# WYL domain-containing protein (*Streptomyces*): antibody Fv design notes

Target, WYL domain-containing protein from an unclassified *Streptomyces*: MSPKGWPVFGPFATDTEEIVAGWAKQLPYSDVRQLAHAIDTGEAVTVDYVATSGNRTLRTLSRLVLDPPHLEAWCHLRDAERVFTLSRIHGVMPG

Starting design, heavy and light chains, each numbered sequentially from its own first residue: VH: QVQLVQSGAEVKKPGSSVKVSCKASGYTYKYSSMNWVRQAPGQGLEWMGEIDEENGATYYNEKFKAKATITADKSTSTAYMELSSLRSEDTAVYYCARSIGIRGRRLRYWGQGTTVTVSS VL: DIQMTQSPSSLSASVGDRVTITCRASQDIDDYLNWYQQKPGKAPKLLIYYADLLTSGVPSRFSGSGSGTDFTFTISSLQPEDIATYFCQQGDGLPFTFGGGTKVEIK

Structure prediction before any mutation:
Amino acid sequence: MSPKGWPVFGPFATDTEEIVAGWAKQLPYSDVRQLAHAIDTGEAVTVDYVATSGNRTLRTLSRLVLDPPHLEAWCHLRDAERVFTLSRIHGVMPG
Amino acid sequence: QVQLVQSGAEVKKPGSSVKVSCKASGYTYKYSSMNWVRQAPGQGLEWMGEIDEENGATYYNEKFKAKATITADKSTSTAYMELSSLRSEDTAVYYCARSIGIRGRRLRYWGQGTTVTVSS
Amino acid sequence: DIQMTQSPSSLSASVGDRVTITCRASQDIDDYLNWYQQKPGKAPKLLIYYADLLTSGVPSRFSGSGSGTDFTFTISSLQPEDIATYFCQQGDGLPFTFGGGTKVEIK
């Protein structure tokens, strides 16, 4: 395994993992897998997000739609839909 | 990565029906709908209706509700639109398009179109 | 139904020109406005969604702006491959509706 737990050889478990991995290169594999799972199942997920302003917040997201370089989701902090940039996600944890 | 491939061109007589298919491959979205869009010769685009790809719910543009029947077969990843009681003004290119989005929606991926020509 | 009024219906411009197309919605649609390019004999292609977000792989010379009812699509420097008809479409409510289209030609 590589330093971030990335598979050295062999495919990702899902197409969603491969896409997320390609656009969120800052994430370790465990976070990529967790985000991809939330996208595929519709389960809620919490992300550590850095806005363009530099402000860092935890965002609980549901109803995720992957459209790189973006991730669209319902954001529970804002109680509204929001569009997130995949490369600005710096951590992923269960919702 | 998403590809939508439609069935081939059709030439039909007035009063008949036609069923156009749209086979999807590639990435599968949790939240998406398959839409049908009409473009008559030299004209703009008209949205005809959609089928929710998860639950199969349909919604039609009122203009086309009596003309079109939208269905899907999840096991083959194929959506269908049947046009009934064809008339010459039904001559058009018919597109399938997959929409994504939560509150606002966009037609992200398009099939190549199916030309239906209705002539006597 | 939400009516989309698009102007102009056609335009002719030189390579390198700035091209601007407008779209007006009959009611407030927030930023749920999409722009499509359709080349002759081809399916439409999504260029811009949510008024100003570029779809992956779309060149940066394409841009959009606006919210509410008034929206603008811009090609900053027209290229020969940009010959097409452009459509706006509101994605706020069903039925989805399109503008009448703008045919863009090179002088």

Structures and outcomes alike were computed, not measured: each reported effect rests on how a structure prediction model scored the interface.

## Heavy p.Gly104Arg

Gly104 sat in CDR-H3, where it made only marginal contact with target Glu72. The replacement put a long, positively charged side chain in place of a residue with none.

It was predicted to be advantageous, and the design carrying Arg104 became the reference. Arg104 itself found no lasting partner on the target. The changes lay elsewhere: heavy Tyr27 now also packed on target Asp15, heavy Lys30 packed on Gly42, and the backbone of heavy Ile102 gained a hydrogen bond to Arg63 while its side chain lost Val65. Arg104's own contacts therefore do not explain the gain.

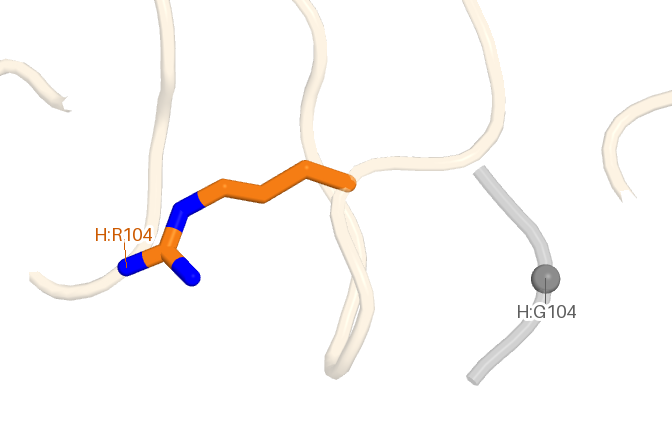
Close-up of heavy p.Gly104Arg, with the old side chain in gray and the new one in orange, the old binder laid onto the new pose; no target residue (blue in these views) is close enough to be drawn. The close-ups each come from a single predicted structure, whose polar contacts are dashed; the description keeps to bonds found in a majority of the models.

## Heavy p.Arg103Thr

Arg103, also in CDR-H3, packed on target Glu81 and formed a salt bridge with it. Threonine is shorter and uncharged, though still able to hydrogen bond.

The modelled interaction got weaker, so the reference stayed as it was. Thr103 kept a hydrogen bond to Glu81 but lost both the packing and the charge pairing. The likely reason is that a neutral hydrogen bond did not make up for an arginine facing an acidic residue.

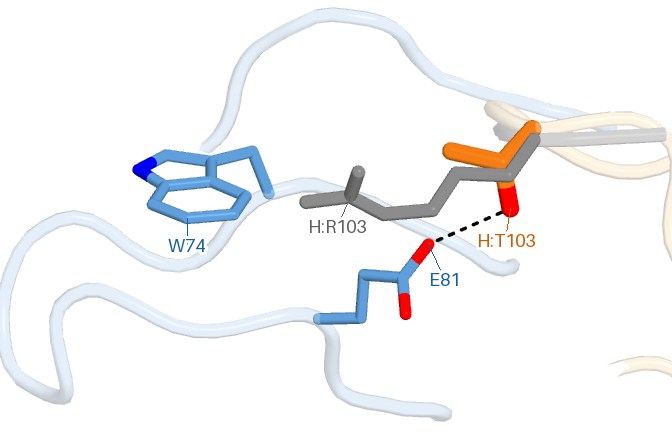
Close-up of heavy p.Arg103Thr, with target Trp74 and Glu81 drawn.

## Heavy p.Glu54Lys + heavy p.Ile102Val

This design made two replacements. Glu54, in CDR-H2, had no lasting contact with the target, and lysine reversed its charge. Ile102, in CDR-H3, packed on target Arg63, Glu72, Ala73, Trp74 and Glu81, and its backbone hydrogen bonded to Arg63 and Glu72. Valine kept the greasy, branched character with one carbon fewer.

Together they were predicted to be beneficial, and both were carried into the new reference. Lys54 still touched nothing steadily. Val102 kept both backbone hydrogen bonds and all the packing except that on Arg63. Light Tyr32 now packed on Glu81 and light Tyr50 hydrogen bonded to it, while heavy Tyr31 lost Val65. The new light-chain contacts may have contributed, but the pair was not separated, so neither replacement can be credited alone.

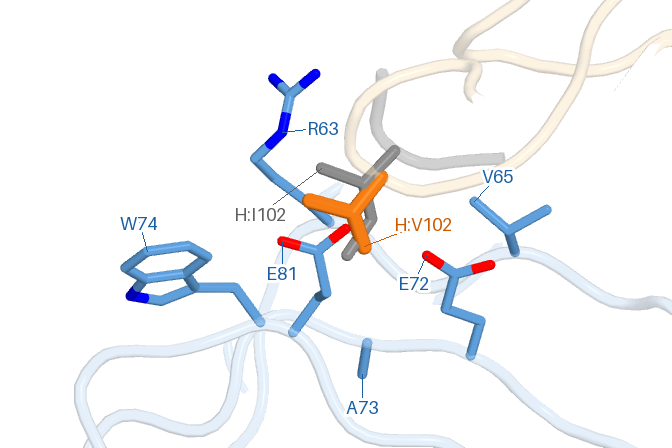
Close-up of heavy p.Ile102Val, with target Arg63, Val65, Glu72, Ala73, Trp74 and Glu81 drawn.

## Heavy p.Ser33Thr

Ser33 lay in CDR-H1 without lasting contact with the target. Threonine kept the hydroxyl and added a methyl group.

This small change was predicted to be severely damaging, and the reference was kept. Thr33 made no lasting contact either, but two light-chain contacts with target Glu81 disappeared: the packing of Tyr32 and the hydrogen bond of Tyr50. The extra bulk may have disturbed the binder's own packing, though the contacts do not show how.

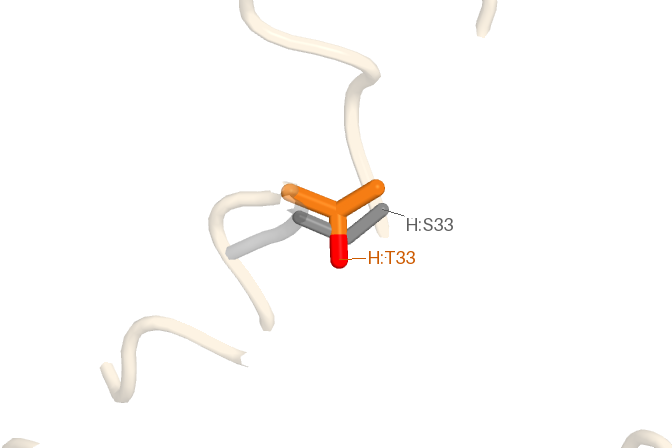
Close-up of heavy p.Ser33Thr; no target residue is close enough to be drawn.

## Light p.Tyr49Asp

Tyr49 is a framework residue of the light chain, yet it reached the target with a hydrogen bond to His70. Aspartate replaced its large aromatic ring with a short, negatively charged group.

The replacement was predicted to be highly deleterious, leaving the reference unchanged. The model could not place this variant reliably on the target, so no new contacts can be described. Losing the size and aromatic surface of tyrosine is a plausible cause.

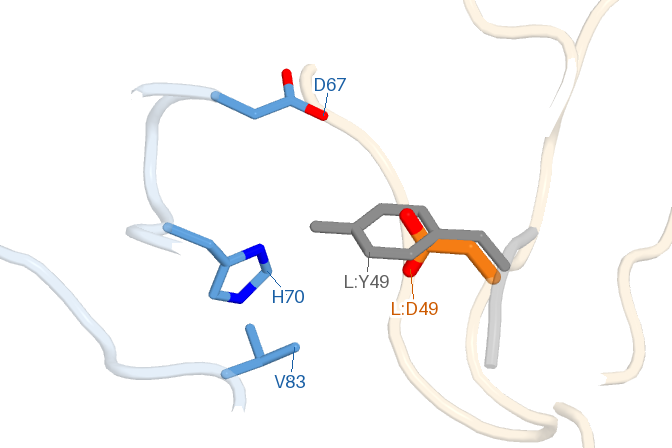
Close-up of light p.Tyr49Asp, with target Asp67, His70 and Val83 drawn.

## Heavy p.Gly101Ala

Gly101, in CDR-H3, only grazed target Val65 and Glu72. Alanine added a single methyl group.

Even so, the modelled interaction became far weaker, and Gly101 was retained in the reference. No dependable binding pose emerged for the alanine variant, so its contacts cannot be read. A likely explanation is that this position has little room for a side chain, or that the loop needs the flexibility of glycine.

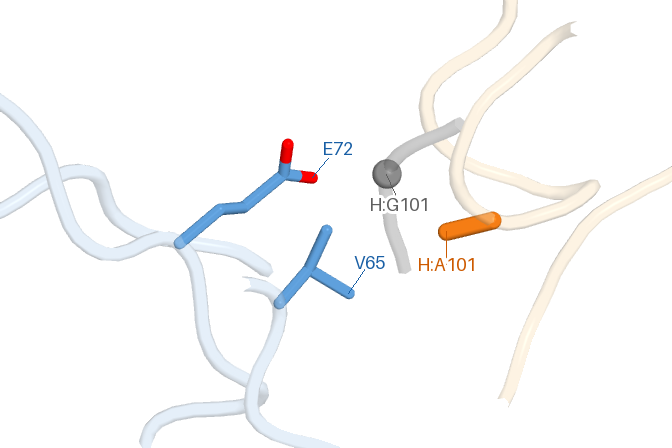
Close-up of heavy p.Gly101Ala, the variant laid onto the earlier design's pose, with target Val65 and Glu72 drawn.

## Heavy p.Val102Asn

Val102 packed on target Glu72, Ala73, Trp74 and Glu81, while its backbone hydrogen bonded to Arg63 and Glu72. Asparagine is polar where valine is hydrophobic.

The change was predicted to be damaging, so valine stayed in the reference. Asn102 turned to Arg63, packing on it and hydrogen bonding to it, including a bond from the side chain to the Arg63 backbone. The earlier packing was gone, as were the salt bridge from heavy Arg105 to Glu81 and the packing of light Tyr32 on Glu81. Heavy Arg108 gained packing on Asp67, and heavy Arg104 no longer sat near the like-charged Arg63. The polar side chain probably suited this packed position less well than a hydrophobic one.

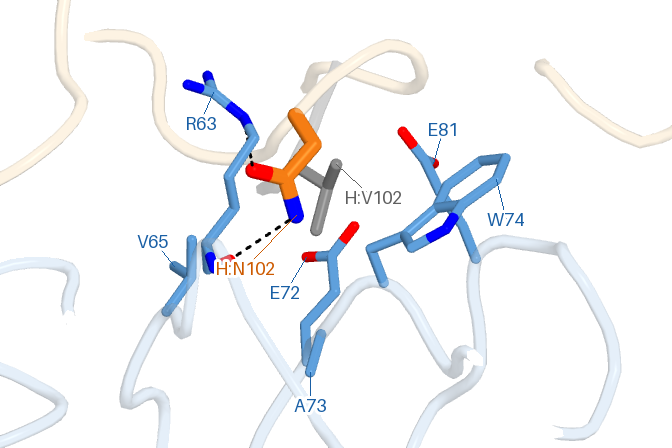
Close-up of heavy p.Val102Asn, with target Arg63, Val65, Glu72, Ala73, Trp74 and Glu81 drawn.

## Heavy p.Gly101Leu + light p.Tyr49Leu

Two positions already described were changed together. Heavy Gly101 touched Val65 and Glu72 only lightly, and leucine gave it a bulky side chain. Light Tyr49 hydrogen bonded to His70, and leucine removed both its ring and its hydroxyl.

The pair was predicted to be strongly deleterious, and neither replacement entered the reference. Again the model offered no pose that could be trusted. Added bulk at 101 and the lost hydrogen bond at 49 could each have contributed, but this design cannot divide the blame.

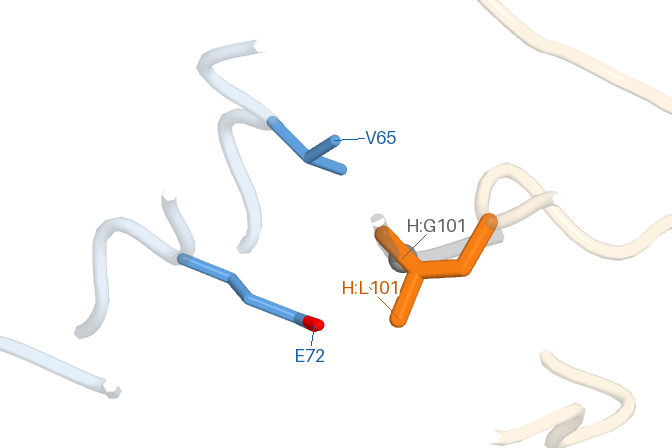
Close-up of heavy p.Gly101Leu, the variant laid onto the earlier design's pose, with target Val65 and Glu72 drawn.

## Heavy p.Arg108Gly

Arg108, in CDR-H3, formed a salt bridge with target Asp67. Glycine removed the whole side chain and its charge.

A large loss in the modelled interaction followed, and Arg108 stayed in the reference. The glycine variant had no reliably predicted placement. Loss of the charge pairing with Asp67 is the simplest likely reason; added loop flexibility may also have played a part.

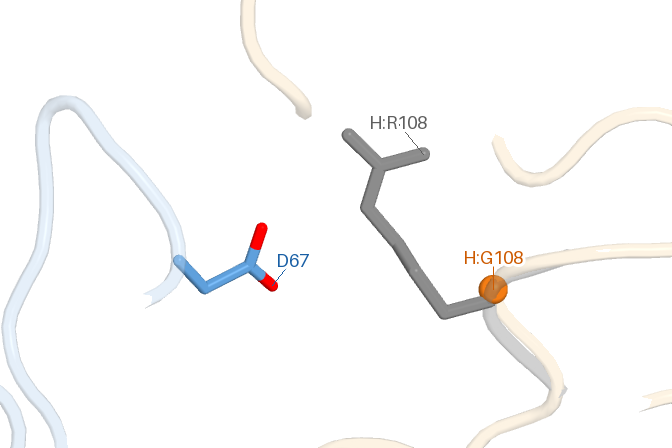
Close-up of heavy p.Arg108Gly, the variant laid onto the earlier design's pose, with target Asp67 drawn.

## Heavy p.Lys30Arg + heavy p.Arg103Ala

Lys30, in CDR-H1, packed on target Thr41 and Gly42; arginine kept its positive charge. Arg103 packed on Glu81 in this reference, and alanine cut it back to a methyl group.

The combination was predicted to be neutral, so the reference was not replaced. Arg30 kept the packing and added side-chain hydrogen bonds to the backbone of Asp40 and Thr41. Ala103 retained only faint contact with Glu72 and Glu81. Heavy Tyr31 gained Val65, and heavy Arg104 moved out of reach of Arg63. The gains at 30 may have offset the losses at 103, but neither change was tested alone here.

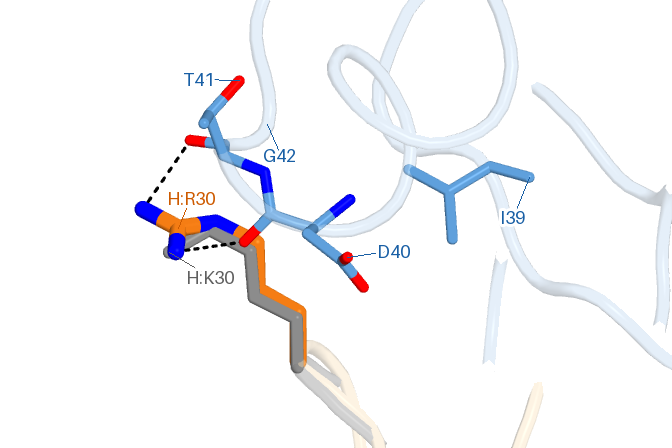
Close-up of heavy p.Lys30Arg, with target Ile39, Asp40, Thr41 and Gly42 drawn.

## Light p.Leu54Phe

Leu54, in CDR-L2, lay at the edge of the interface and only brushed target His70. Phenylalanine kept the position hydrophobic but made it larger and aromatic.

The modelled interaction got stronger, and Phe54 joined the reference. Its direct contacts remained slight, now reaching Pro69 as well as His70. The broader aromatic surface may have helped, but such light contacts do not fully explain the result.

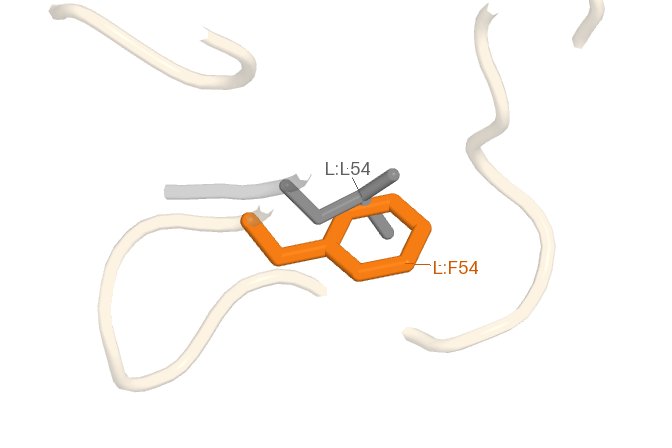
Close-up of light p.Leu54Phe; no target residue is close enough to be drawn.

## Heavy p.Asp52Asn + heavy p.Val102Ile

Asp52, in CDR-H2, had no lasting target contact; asparagine removed its negative charge. Val102 packed on Glu72, Ala73 and Glu81, with backbone hydrogen bonds to Arg63 and Glu72. Isoleucine restored the larger side chain of the starting design.

Together they were predicted to be damaging, and the reference kept Asp52 and Val102. Ile102 packed more widely, on Arg63, Glu72, Ala73, Trp74 and Glu81, but its backbone kept only the bond to Glu72. Heavy Arg103 lost its packing on Glu81, and heavy Arg104 no longer lay close to Arg63. Heavy Tyr31 gained Val65, and the backbone of light Phe54 gained a hydrogen bond to His70. Wider packing evidently did not secure a better prediction, and the cause cannot be assigned to either replacement.

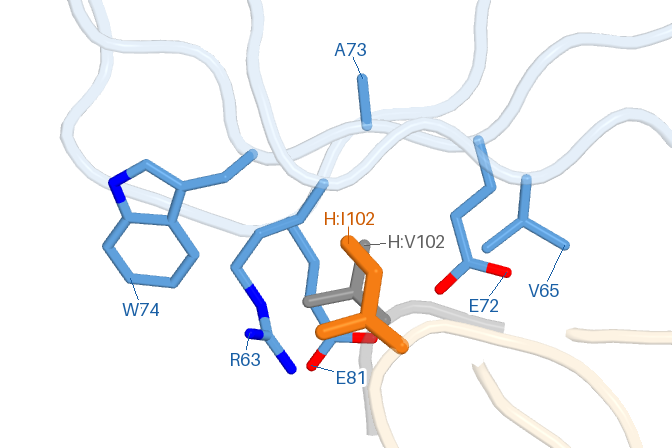
Close-up of heavy p.Val102Ile, with target Arg63, Val65, Glu72, Ala73, Trp74 and Glu81 drawn.

## Heavy p.Tyr27Leu

Tyr27, in CDR-H1, hydrogen bonded to target Thr16 and packed on Thr16 and Ile19. Leucine is hydrophobic but has neither ring nor hydroxyl.

The replacement was predicted to be deleterious, and tyrosine remained in the reference. Leu27 still packed on Ile19 but lost Thr16 entirely. Heavy Tyr29 also lost its hydrogen bond to the Leu66 backbone, although heavy Tyr31 gained Val65 and heavy Val102 gained Arg63. The site probably rewarded a side chain that could both pack and hydrogen bond.

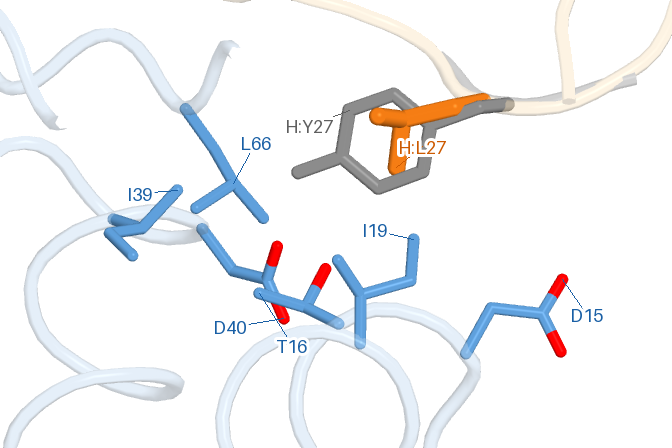
Close-up of heavy p.Tyr27Leu, with target Asp15, Thr16, Ile19, Ile39, Asp40 and Leu66 drawn.

## Heavy p.Ile100Val

Ile100, in CDR-H3, packed on target Val65 and Asp67. Valine is also hydrophobic and branched, only one carbon smaller.

That small trim was predicted to be highly damaging, so Ile100 was kept. Val100 barely reached Val65 and Asp67, and the salt bridge from heavy Arg105 to Glu81 was lost. The shorter side chain probably left the contact with Val65 underfilled.

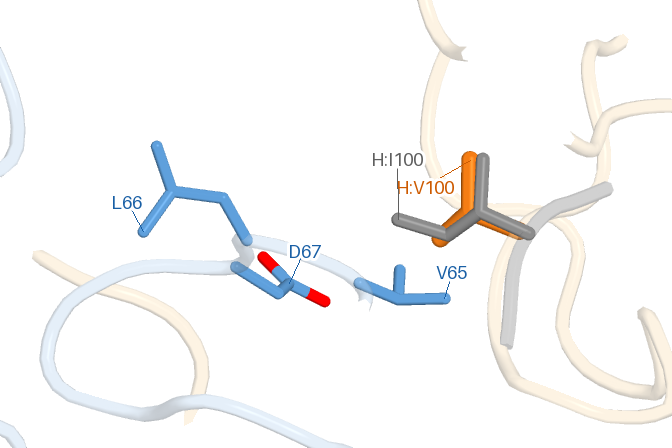
Close-up of heavy p.Ile100Val, with target Val65, Leu66 and Asp67 drawn.

## Heavy p.Arg105Asn

Arg105, in CDR-H3, formed a salt bridge with target Glu81. Asparagine is shorter and carries no charge.

The modelled interaction became weaker, and the reference retained Arg105. Asn105 made no lasting contact, and heavy Lys30 lost its packing on Gly42. Loss of the charge pairing with Glu81 is the likely main cause.

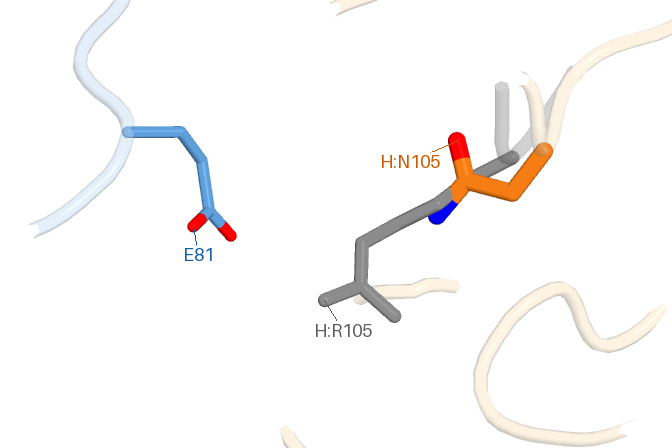
Close-up of heavy p.Arg105Asn, with target Glu81 drawn.

## The best design

The overall best design combined heavy p.Gly104Arg + heavy p.Glu54Lys + heavy p.Ile102Val + light p.Leu54Phe. Its modelled interaction was far stronger than that of the starting design, and its interface was predicted with confidence.

Best design, heavy and light chains: VH: QVQLVQSGAEVKKPGSSVKVSCKASGYTYKYSSMNWVRQAPGQGLEWMGEIDEKNGATYYNEKFKAKATITADKSTSTAYMELSSLRSEDTAVYYCARSIGVRRRRLRYWGQGTTVTVSS VL: DIQMTQSPSSLSASVGDRVTITCRASQDIDDYLNWYQQKPGKAPKLLIYYADLFTSGVPSRFSGSGSGTDFTFTISSLQPEDIATYFCQQGDGLPFTFGGGTKVEIK

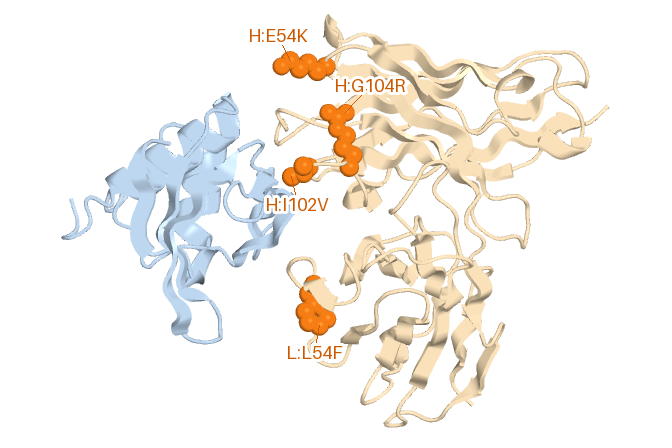
The whole complex, with the target in pale blue, the binder in pale orange and the side chains that differ from the start as orange spheres.

## What this target wants from a binder

The predictions favored an arginine-rich CDR-H3 against the target's acidic residues. Heavy Arg108 paired with Asp67 and heavy Arg105 with Glu81; removing either charge was damaging. Heavy Arg106, never varied, bridged Asp67 and Glu72. Heavy Arg103 also favored Glu81, but with less certainty: threonine was damaging, whereas alanine was tolerated alongside p.Lys30Arg.

Between these charges, hydrophobic size mattered. Isoleucine was favored over valine at heavy 100, against Val65 and Asp67. At heavy 102, near Ala73, the predictions favored valine over asparagine; its advantage over isoleucine is less certain, because both comparisons included another replacement.

Tyrosines served the edges: heavy Tyr27 at Thr16 and Ile19, and light Tyr49 at His70. A larger aromatic at light 54 was also favored. Heavy Gly101 and Ser33 were best left small, even though neither made strong target contact.

The predictions advise against side chains at heavy 101, lost charge at heavy 105 or 108, and loss of the tyrosine at heavy 27 or light 49. The benefit of heavy Arg104 remains unexplained by its contacts, and that of heavy Lys54 was never isolated.